The surface this binder covered was mostly helical, with exposed aromatic and aliphatic side chains near the target's C-terminus and charged residues around the edges. The target was a CBS domain-containing protein from Candidatus Thermoplasmatota, possibly just one domain of it, and the binder was a 71-residue minibinder. All structures and binding changes here were computed, and none was observed in an experiment.

Target: MLVKEVMSKNPVTINFKQTVLDACKIYKENKVGCIIVTDEDRCIGLVTERDIIERTICEGRDPKTTQIFEIMSSDLKTVHALDNLEKAIEIMKQNNIKKLPVLKEESIIGIITVTDISEARPDLSKRFIDSWVKTRWSD

Starting binder: HLSRARRYAFAYKLLNIFLEYEPEERLALVRDALKEFGLDVSQAEDIYRDFREPAKAFFAPNPILGWLFSQ

The two are predicted to dock like this:
Amino acid sequence: MLVKEVMSKNPVTINFKQTVLDACKIYKENKVGCIIVTDEDRCIGLVTERDIIERTICEGRDPKTTQIFEIMSSDLKTVHALDNLEKAIEIMKQNNIKKLPVLKEESIIGIITVTDISEARPDLSKRFIDSWVKTRWSD
Amino acid sequence: HLSRARRYAFAYKLLNIFLEYEPEERLALVRDALKEFGLDVSQAEDIYRDFREPAKAFFAPNPILGWLFSQ
Repeated sequence: MLVKEVMSKNPVTINFKQTVLDACKIYKENKVGCIIVTDEDRCIGLVTERDIIERTICEGRDPKTTQIFEIMSSDLKTVHALDNLEKAIEIMKQNNIKKLPVLKEESIIGIITVTDISEARPDLSKRFIDSWVKTRWSD
Repeated sequence: HLSRARRYAFAYKLLNIFLEYEPEERLALVRDALKEFGLDVSQAEDIYRDFREPAKAFFAPNPILGWLFSQ
């Protein structure tokens, strides 16, 4: 399976010069696990709610004036849309990360997550859930 | 007493906790799920173990799910 076949399209993004407050508003409205930081269409980093808490609020910085690039995670791991799914899995495990931006010709086109990979083969999860429910509630 | 549909909804909620959240967050989220479904919140540690341990064994051959449940 290819990464593009499994990935989530339409990733939530923010421009690197926007503020932490802008990112907070996006999190308030979108219920996402991370926001992809862009410079034009290029993916240059990620920002998580934990980044905001630890690198802005806990540092006493003002969310209204702190720009995203100042606090984002920039040691970025990515995959290509045509990469094999196993490559994405290996990068996730080696780096202990659950989300990877997906690129095509250096442009961000999606995000692949451990949830996406799990849901690509839903039968395995369904079989476990069926068994667990029956064990838990054996009526 | 939970309906069959809500039993499955609860079980899938537990699965999502392991997929989407870090190990240190999971027990608190299990408590929240129990409260949401009107179940005994004091059972959270037992339900966490009783879900995680069988899941760990079942999903061990799966490269993603085996990794997530081993954490």

In the starting model, the binder's first and third helices lay against target L124, F128, I129, W132 and W137. Its last loop and fourth helix reached a neighboring patch around target I89, M92, K93 and V114. Each variant was compared with the parent, meaning the best design up to that point. All edits were to the binder.

In silico, Y8→E had an affinity on par with the parent's. The tyrosine, in the first helix, had packed against target I129, D130 and V133 and hydrogen-bonded to D130. Glutamate gave that up and put a negative charge beside D130, while binder R7 lost its salt bridge to target D139. The contacts did not explain why this cost so little, and the edit was not kept.

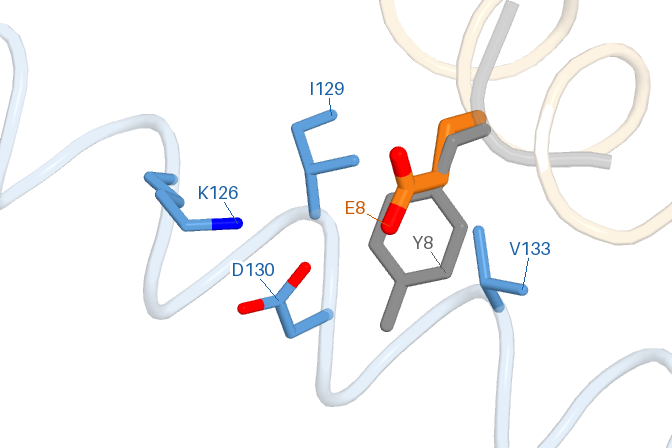
Y8→E near target K126, I129, D130 and V133, with the old side chain in gray, the new one in orange and target residues in blue. Here and below, any dashes link polar atoms that lie close in one sampled model; only those that persist from model to model count as bonds in the text.

N62→H probably raised affinity above the parent's. In the last loop, asparagine had rested on target L124, whereas histidine only grazed I117 and L124. Binder F18 and P63 gained backbone hydrogen bonds to target K98 and K93, respectively, and I64 reached target M92, although L68 eased off V114. The benefit may have come from the way the surrounding chain settled. This variant became the parent.

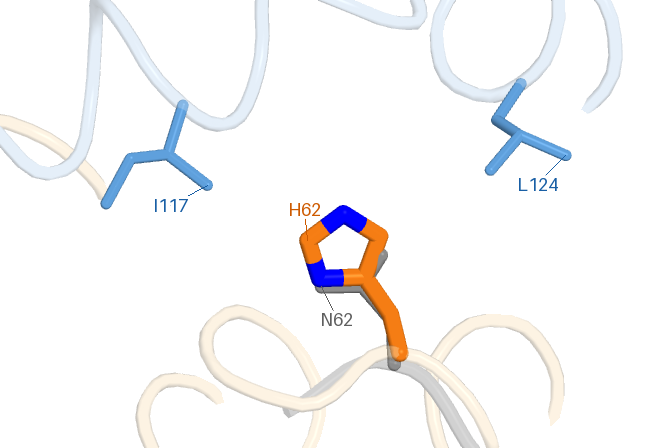
N62→H with target I117 and L124.

Following I64→E, predicted binding was reduced. This loop isoleucine had touched target I89, M92, K93, V114 and I117, and glutamate held on to only I89 and I117. The neighboring P63 also left target I89. A carboxylate plausibly fitted this largely nonpolar patch poorly with the loop as it then stood, so I64 stayed.

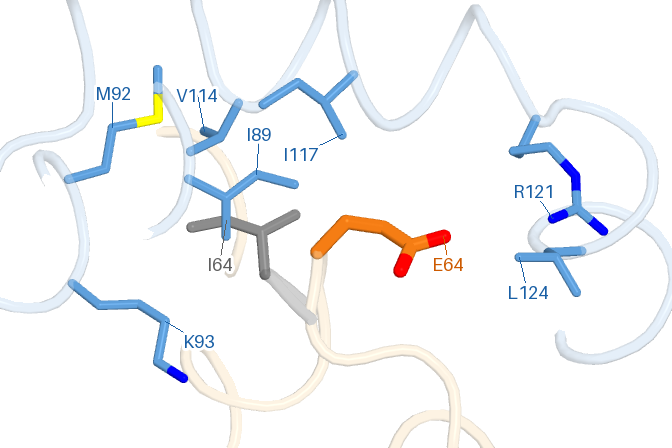
I64→E with target residues including I89, M92, V114 and I117.

The modeled complex suggested that L2→V left binding about where it was. Near the binder's N-terminus, leucine had leaned on target W137, which the shorter valine scarcely reached, and binder R7 picked up target V133. The leucine contact appeared to be peripheral, and the parent was retained.

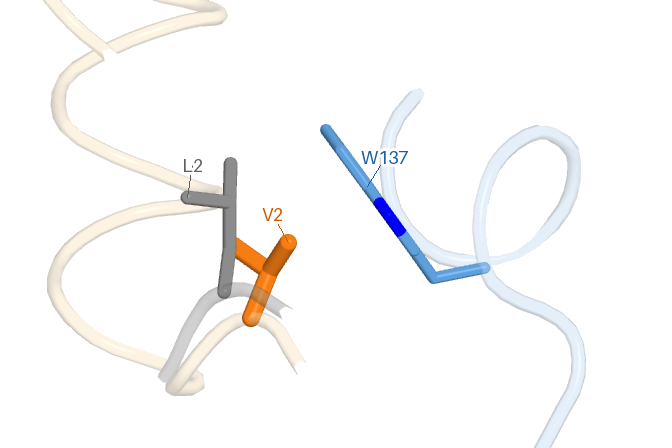
L2→V beside target W137.

For Y8→W + E22→G, computed affinity also matched the parent's. Tryptophan kept the packing on target I129 but lost D130 and V133. E22, in the loop after the first helix, had only brushed target R50 and K98, and glycine brushed K98 alone. Together with Y8→E, this suggested that position 8 was tolerant despite its apparently good contacts. Neither edit was carried forward.

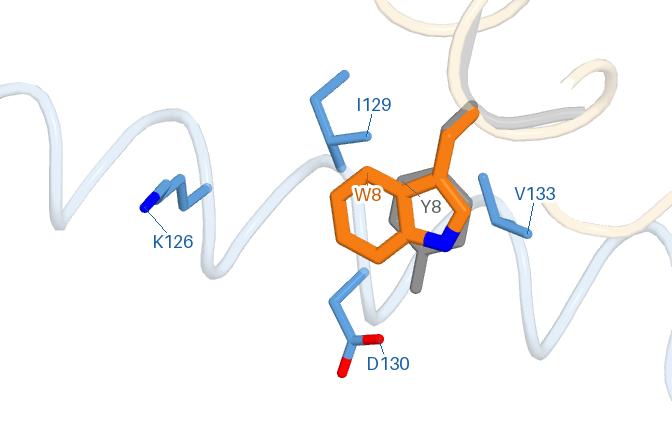
Y8→W with target K126, I129, D130 and V133.

With P54→L + L68→Q, affinity probably sank below the parent's. In the third helix, leucine kept proline's contact with target F128 and added W132. In the fourth, glutamine packed on target V114, which L68 had only skimmed. However, binder D50 lost its backbone hydrogen bond to target W132, F59 left target S125 and L19 left target S118. Replacing the proline may have disturbed the third helix, but the effects of the two edits could not be separated, and both were dropped.

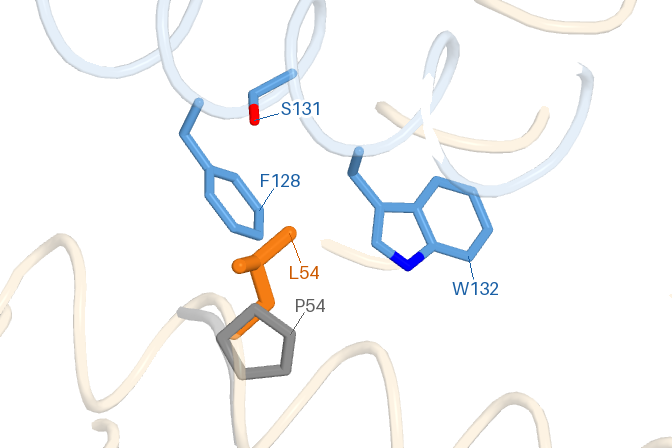
P54→L with target F128, S131 and W132.

Following E24→D, predicted binding was enhanced. Both acids formed a salt bridge from the second helix to target R50, so the contacts offered no clear explanation. Aspartate, being one methylene shorter, might have given up less flexibility to make the same pairing. It joined H62 in the new parent.

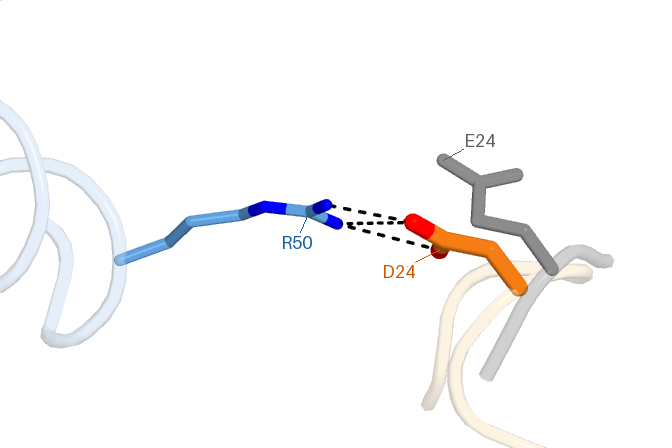
E24→D beside target R50.

The model suggested that W67→H loosened binding. Tryptophan had spread from the fourth helix over target K93, N96 and K98. Histidine kept K93 and hydrogen-bonded to N96, but no longer covered K98. Lysines have long nonpolar stems that suit a broad ring, and the new hydrogen bond apparently could not replace that coverage. W67 stayed.

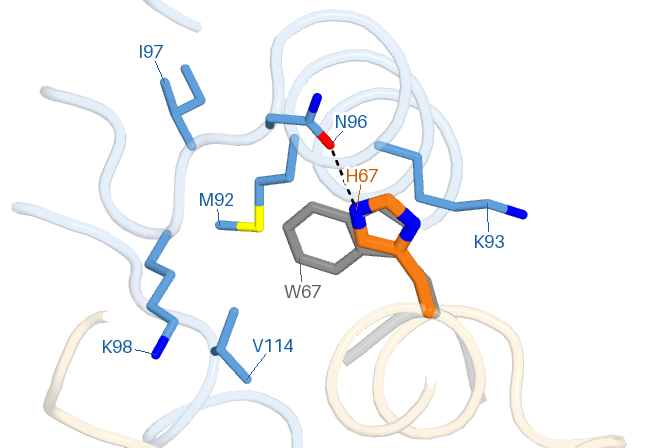
W67→H with target residues including K93, N96 and K98.

In silico, G66→S lowered affinity relative to the parent. Neither residue made a lasting contact with the target from this spot in the fourth helix, so the interface did not explain the decline. Glycine may have allowed a local shape that serine hindered, and it was retained.

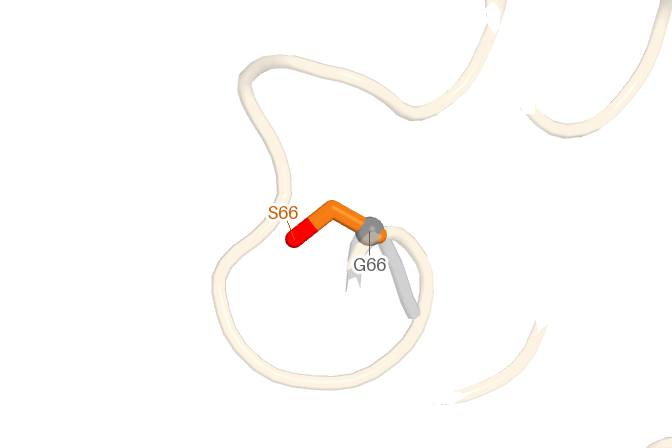
G66→S, with no target residue near enough to be shown.

L19→Y + D24→N probably brought affinity below the parent's. At the end of the first helix, tyrosine still packed on target T115 and S118 and added a hydrogen bond to S125, but lost leucine's backbone hydrogen bond to K98. Neutral asparagine gave up the salt bridge with target R50, and binder I47 left target W132. Any of these losses could have mattered, and the pair was discarded.

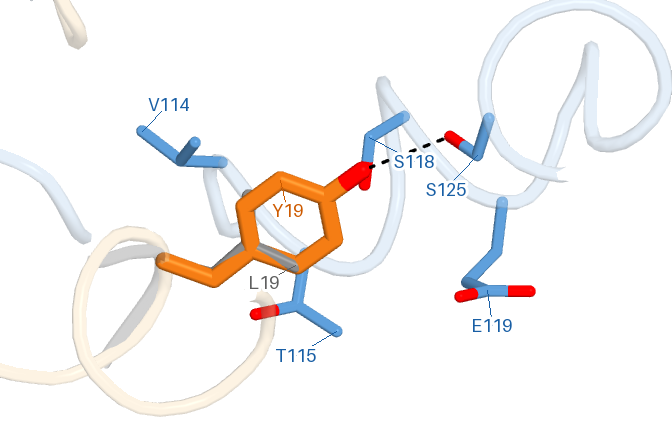
L19→Y with target residues including T115, S118 and S125.

After A55→E, modeled binding was weaker. Alanine had sat against target F128 from the third helix, while glutamate found no stable partner. Binder I64 also slipped off target M92 and K93. A small nonpolar group likely suited the phenyl ring better than a long, charged one that needs water around it, and A55 remained.

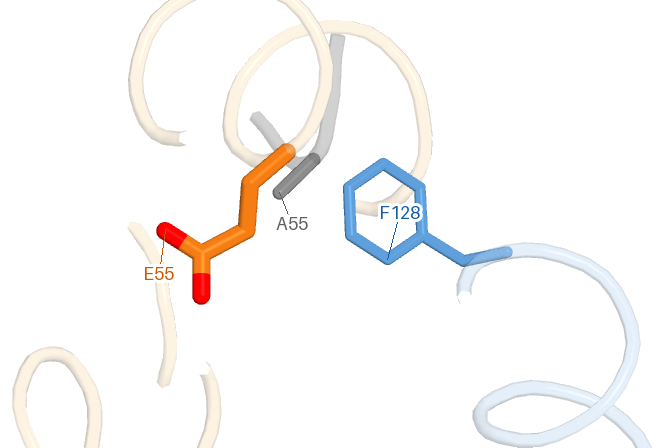
A55→E beside target F128.

The modeled complex indicated that A11→G + P63→G loosened binding. Without its methyl group, position 11 in the first helix hardly reached target I129 and W132. At 63, glycine lost proline's packing on target I89 and its backbone hydrogen bond to K93. Glycine also tends to destabilize helices, which made position 11 a reasonable suspect, though it was not tested alone. The parent was unchanged.

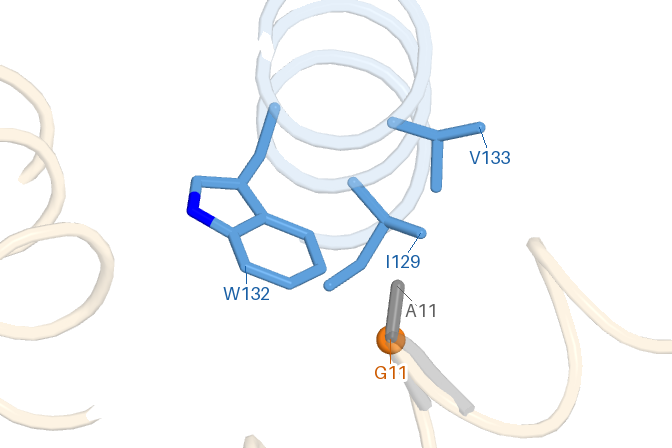
A11→G with target I129, W132 and V133.

In silico, P63→G + I64→E improved affinity over the parent. G63 traded proline's contacts with target I89 and K93 for a backbone hydrogen bond to R121, and E64 withdrew from the nonpolar patch until it only grazed I89. Binder W67 gained packing on target M92 and V114, and L68 on K98, although binder L19, L65 and Q71 lost contacts with target T115, S118 and N96, respectively.

Each of these edits had already appeared in a variant predicted to be weaker. One reading is that glycine let the loop rearrange, moving the carboxylate away from the patch while the fourth helix covered part of it. The credit belonged to the pair, and both went into the new parent.

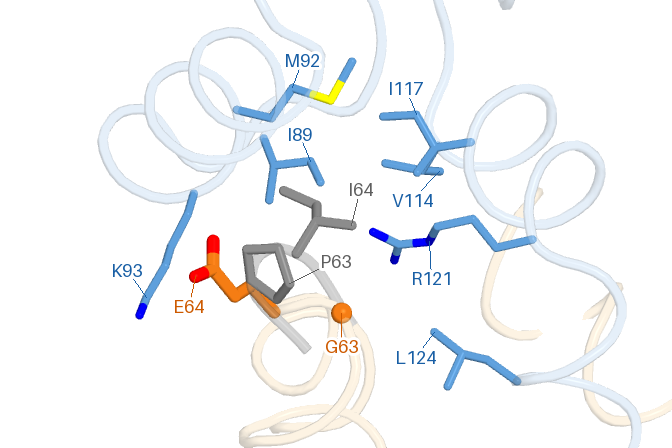
P63→G + I64→E with target residues including I89, M92, V114 and R121.

With A11→L + L19→V, affinity probably fell below the parent's. L11 kept target I129 and W132 and also reached W137, but binder F10 and L14 both came off W132, and Q43 lost its hydrogen bond to target R136. V19 preserved the backbone bond to target K98 and the packing on V114, while swapping S118 for T115. The bulkier residue at 11 may have pushed its neighbors off the tryptophan, although valine could have contributed too. Neither was kept.

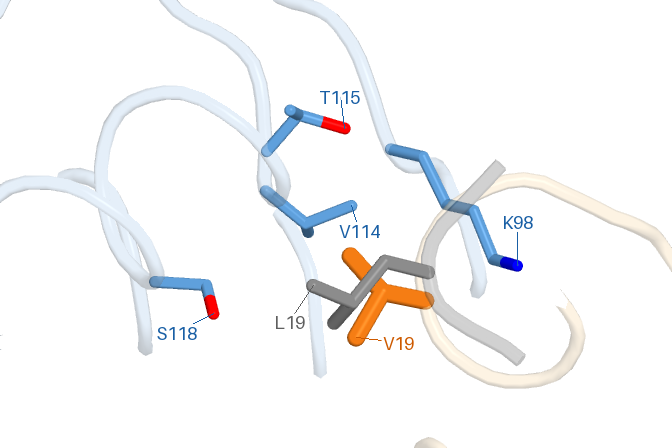
L19→V with target K98, V114, T115 and S118.

Following F58→L + L68→E, predicted binding was sharply reduced. From the third helix, phenylalanine had spanned target L124, R127 and F128, whereas leucine touched only F128. The binder shifted on the target, and position 68 left K98 and V114 to form a salt bridge with R127. Binder L19 and Y21 lost their backbone bonds to target K98. Shrinking one hydrophobic anchor while charging another plausibly unseated the binder, and the pair was rejected.

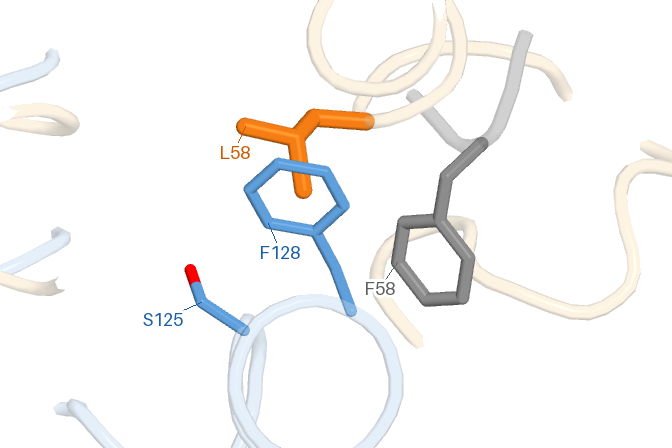
F58→L with target S125 and F128, shown with the old binder superimposed on the new pose.

The model suggested that R7→W + L65→W loosened binding greatly. In the first helix, W7 kept target W137 and added W132 and R136, but gave up arginine's salt bridge to D139. In the fourth, L65 had made only glancing contacts, while W65 pressed on target I117, S118, R121 and L124. Binder D50 gained a salt bridge to target R136, yet L2, L19 and Q43 lost contacts, and binder D24 ended up near the like-charged target E54. The large rings may have crowded out a better fit, and both were dropped.

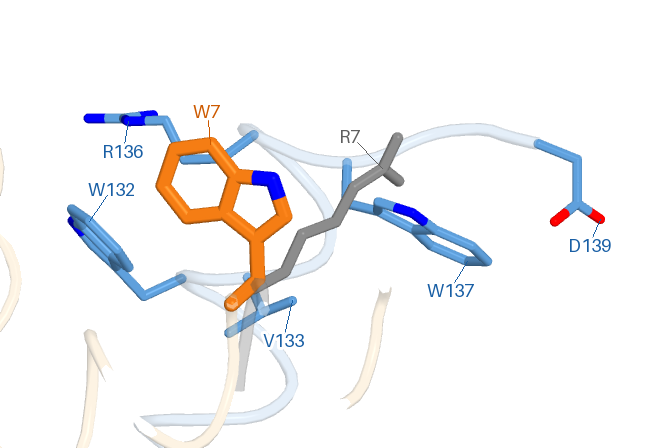
R7→W with target residues including W132, R136, W137 and D139.

For E22→K + I47→T, computed affinity declined steeply from the parent's. E22 had by now been packing on target R50. Lysine put a positive charge there, and binder D24 lost its salt bridge to that arginine. In the third helix, the smaller, more polar threonine lost isoleucine's packing on target W132 and R136. Since the earlier variant with G22 had been tolerated, charge repulsion, the lost packing or both seemed likelier causes than simply removing the glutamate. The parent stood.

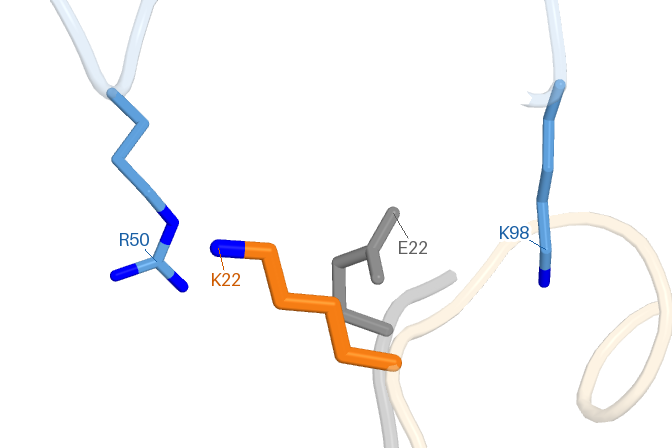
E22→K with target R50 and K98.

The best design overall carried E24→D + N62→H + P63→G + I64→E. It was predicted to bind far better than the starting design, with a confidently modeled interface.

Final binder: HLSRARRYAFAYKLLNIFLEYEPDERLALVRDALKEFGLDVSQAEDIYRDFREPAKAFFAPHGELGWLFSQ

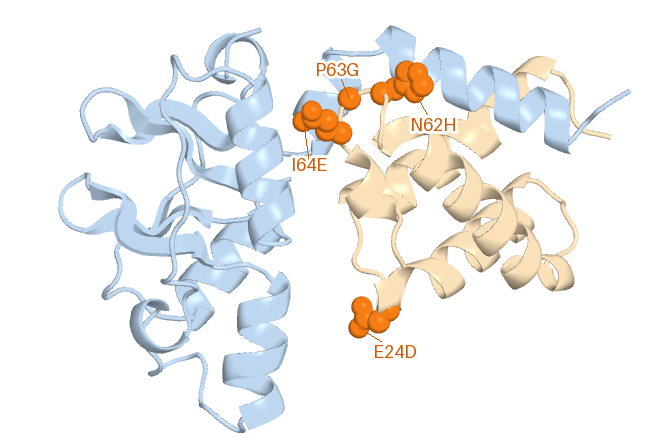
The final complex, with the target in pale blue, the binder in pale orange and side chains that differ from the start as orange spheres.

Taken together, the predictions favored close nonpolar packing on target F128, I129 and W132. Binder F10, L14, I47, F51, F58 and F59 supplied the larger side chains, with alanines at 11 and 55, though most of these positions were never tested singly. On the neighboring patch, the models favored a broad aromatic at 67, with leucine at 68, to cover target M92, K93, N96, K98 and V114. They also preferred H62 and G66, and G63 and E64 as a pair.

Around the edges, the predictions favored acidic residues facing target R50, especially aspartate at 24, and intact backbone hydrogen bonds from binder 18, 19 and 21 to target K98. Positions 2 and 8 looked forgiving. The models argued against a charge at 55, a smaller ring at 67 and glutamate at 64 beside a retained proline. The largest predicted losses came from paired edits, so the remaining things to avoid are less certain: a positive charge facing target R50, smaller or more polar residues at binder 47, 58 and 68, and extra bulk at 7 and 65.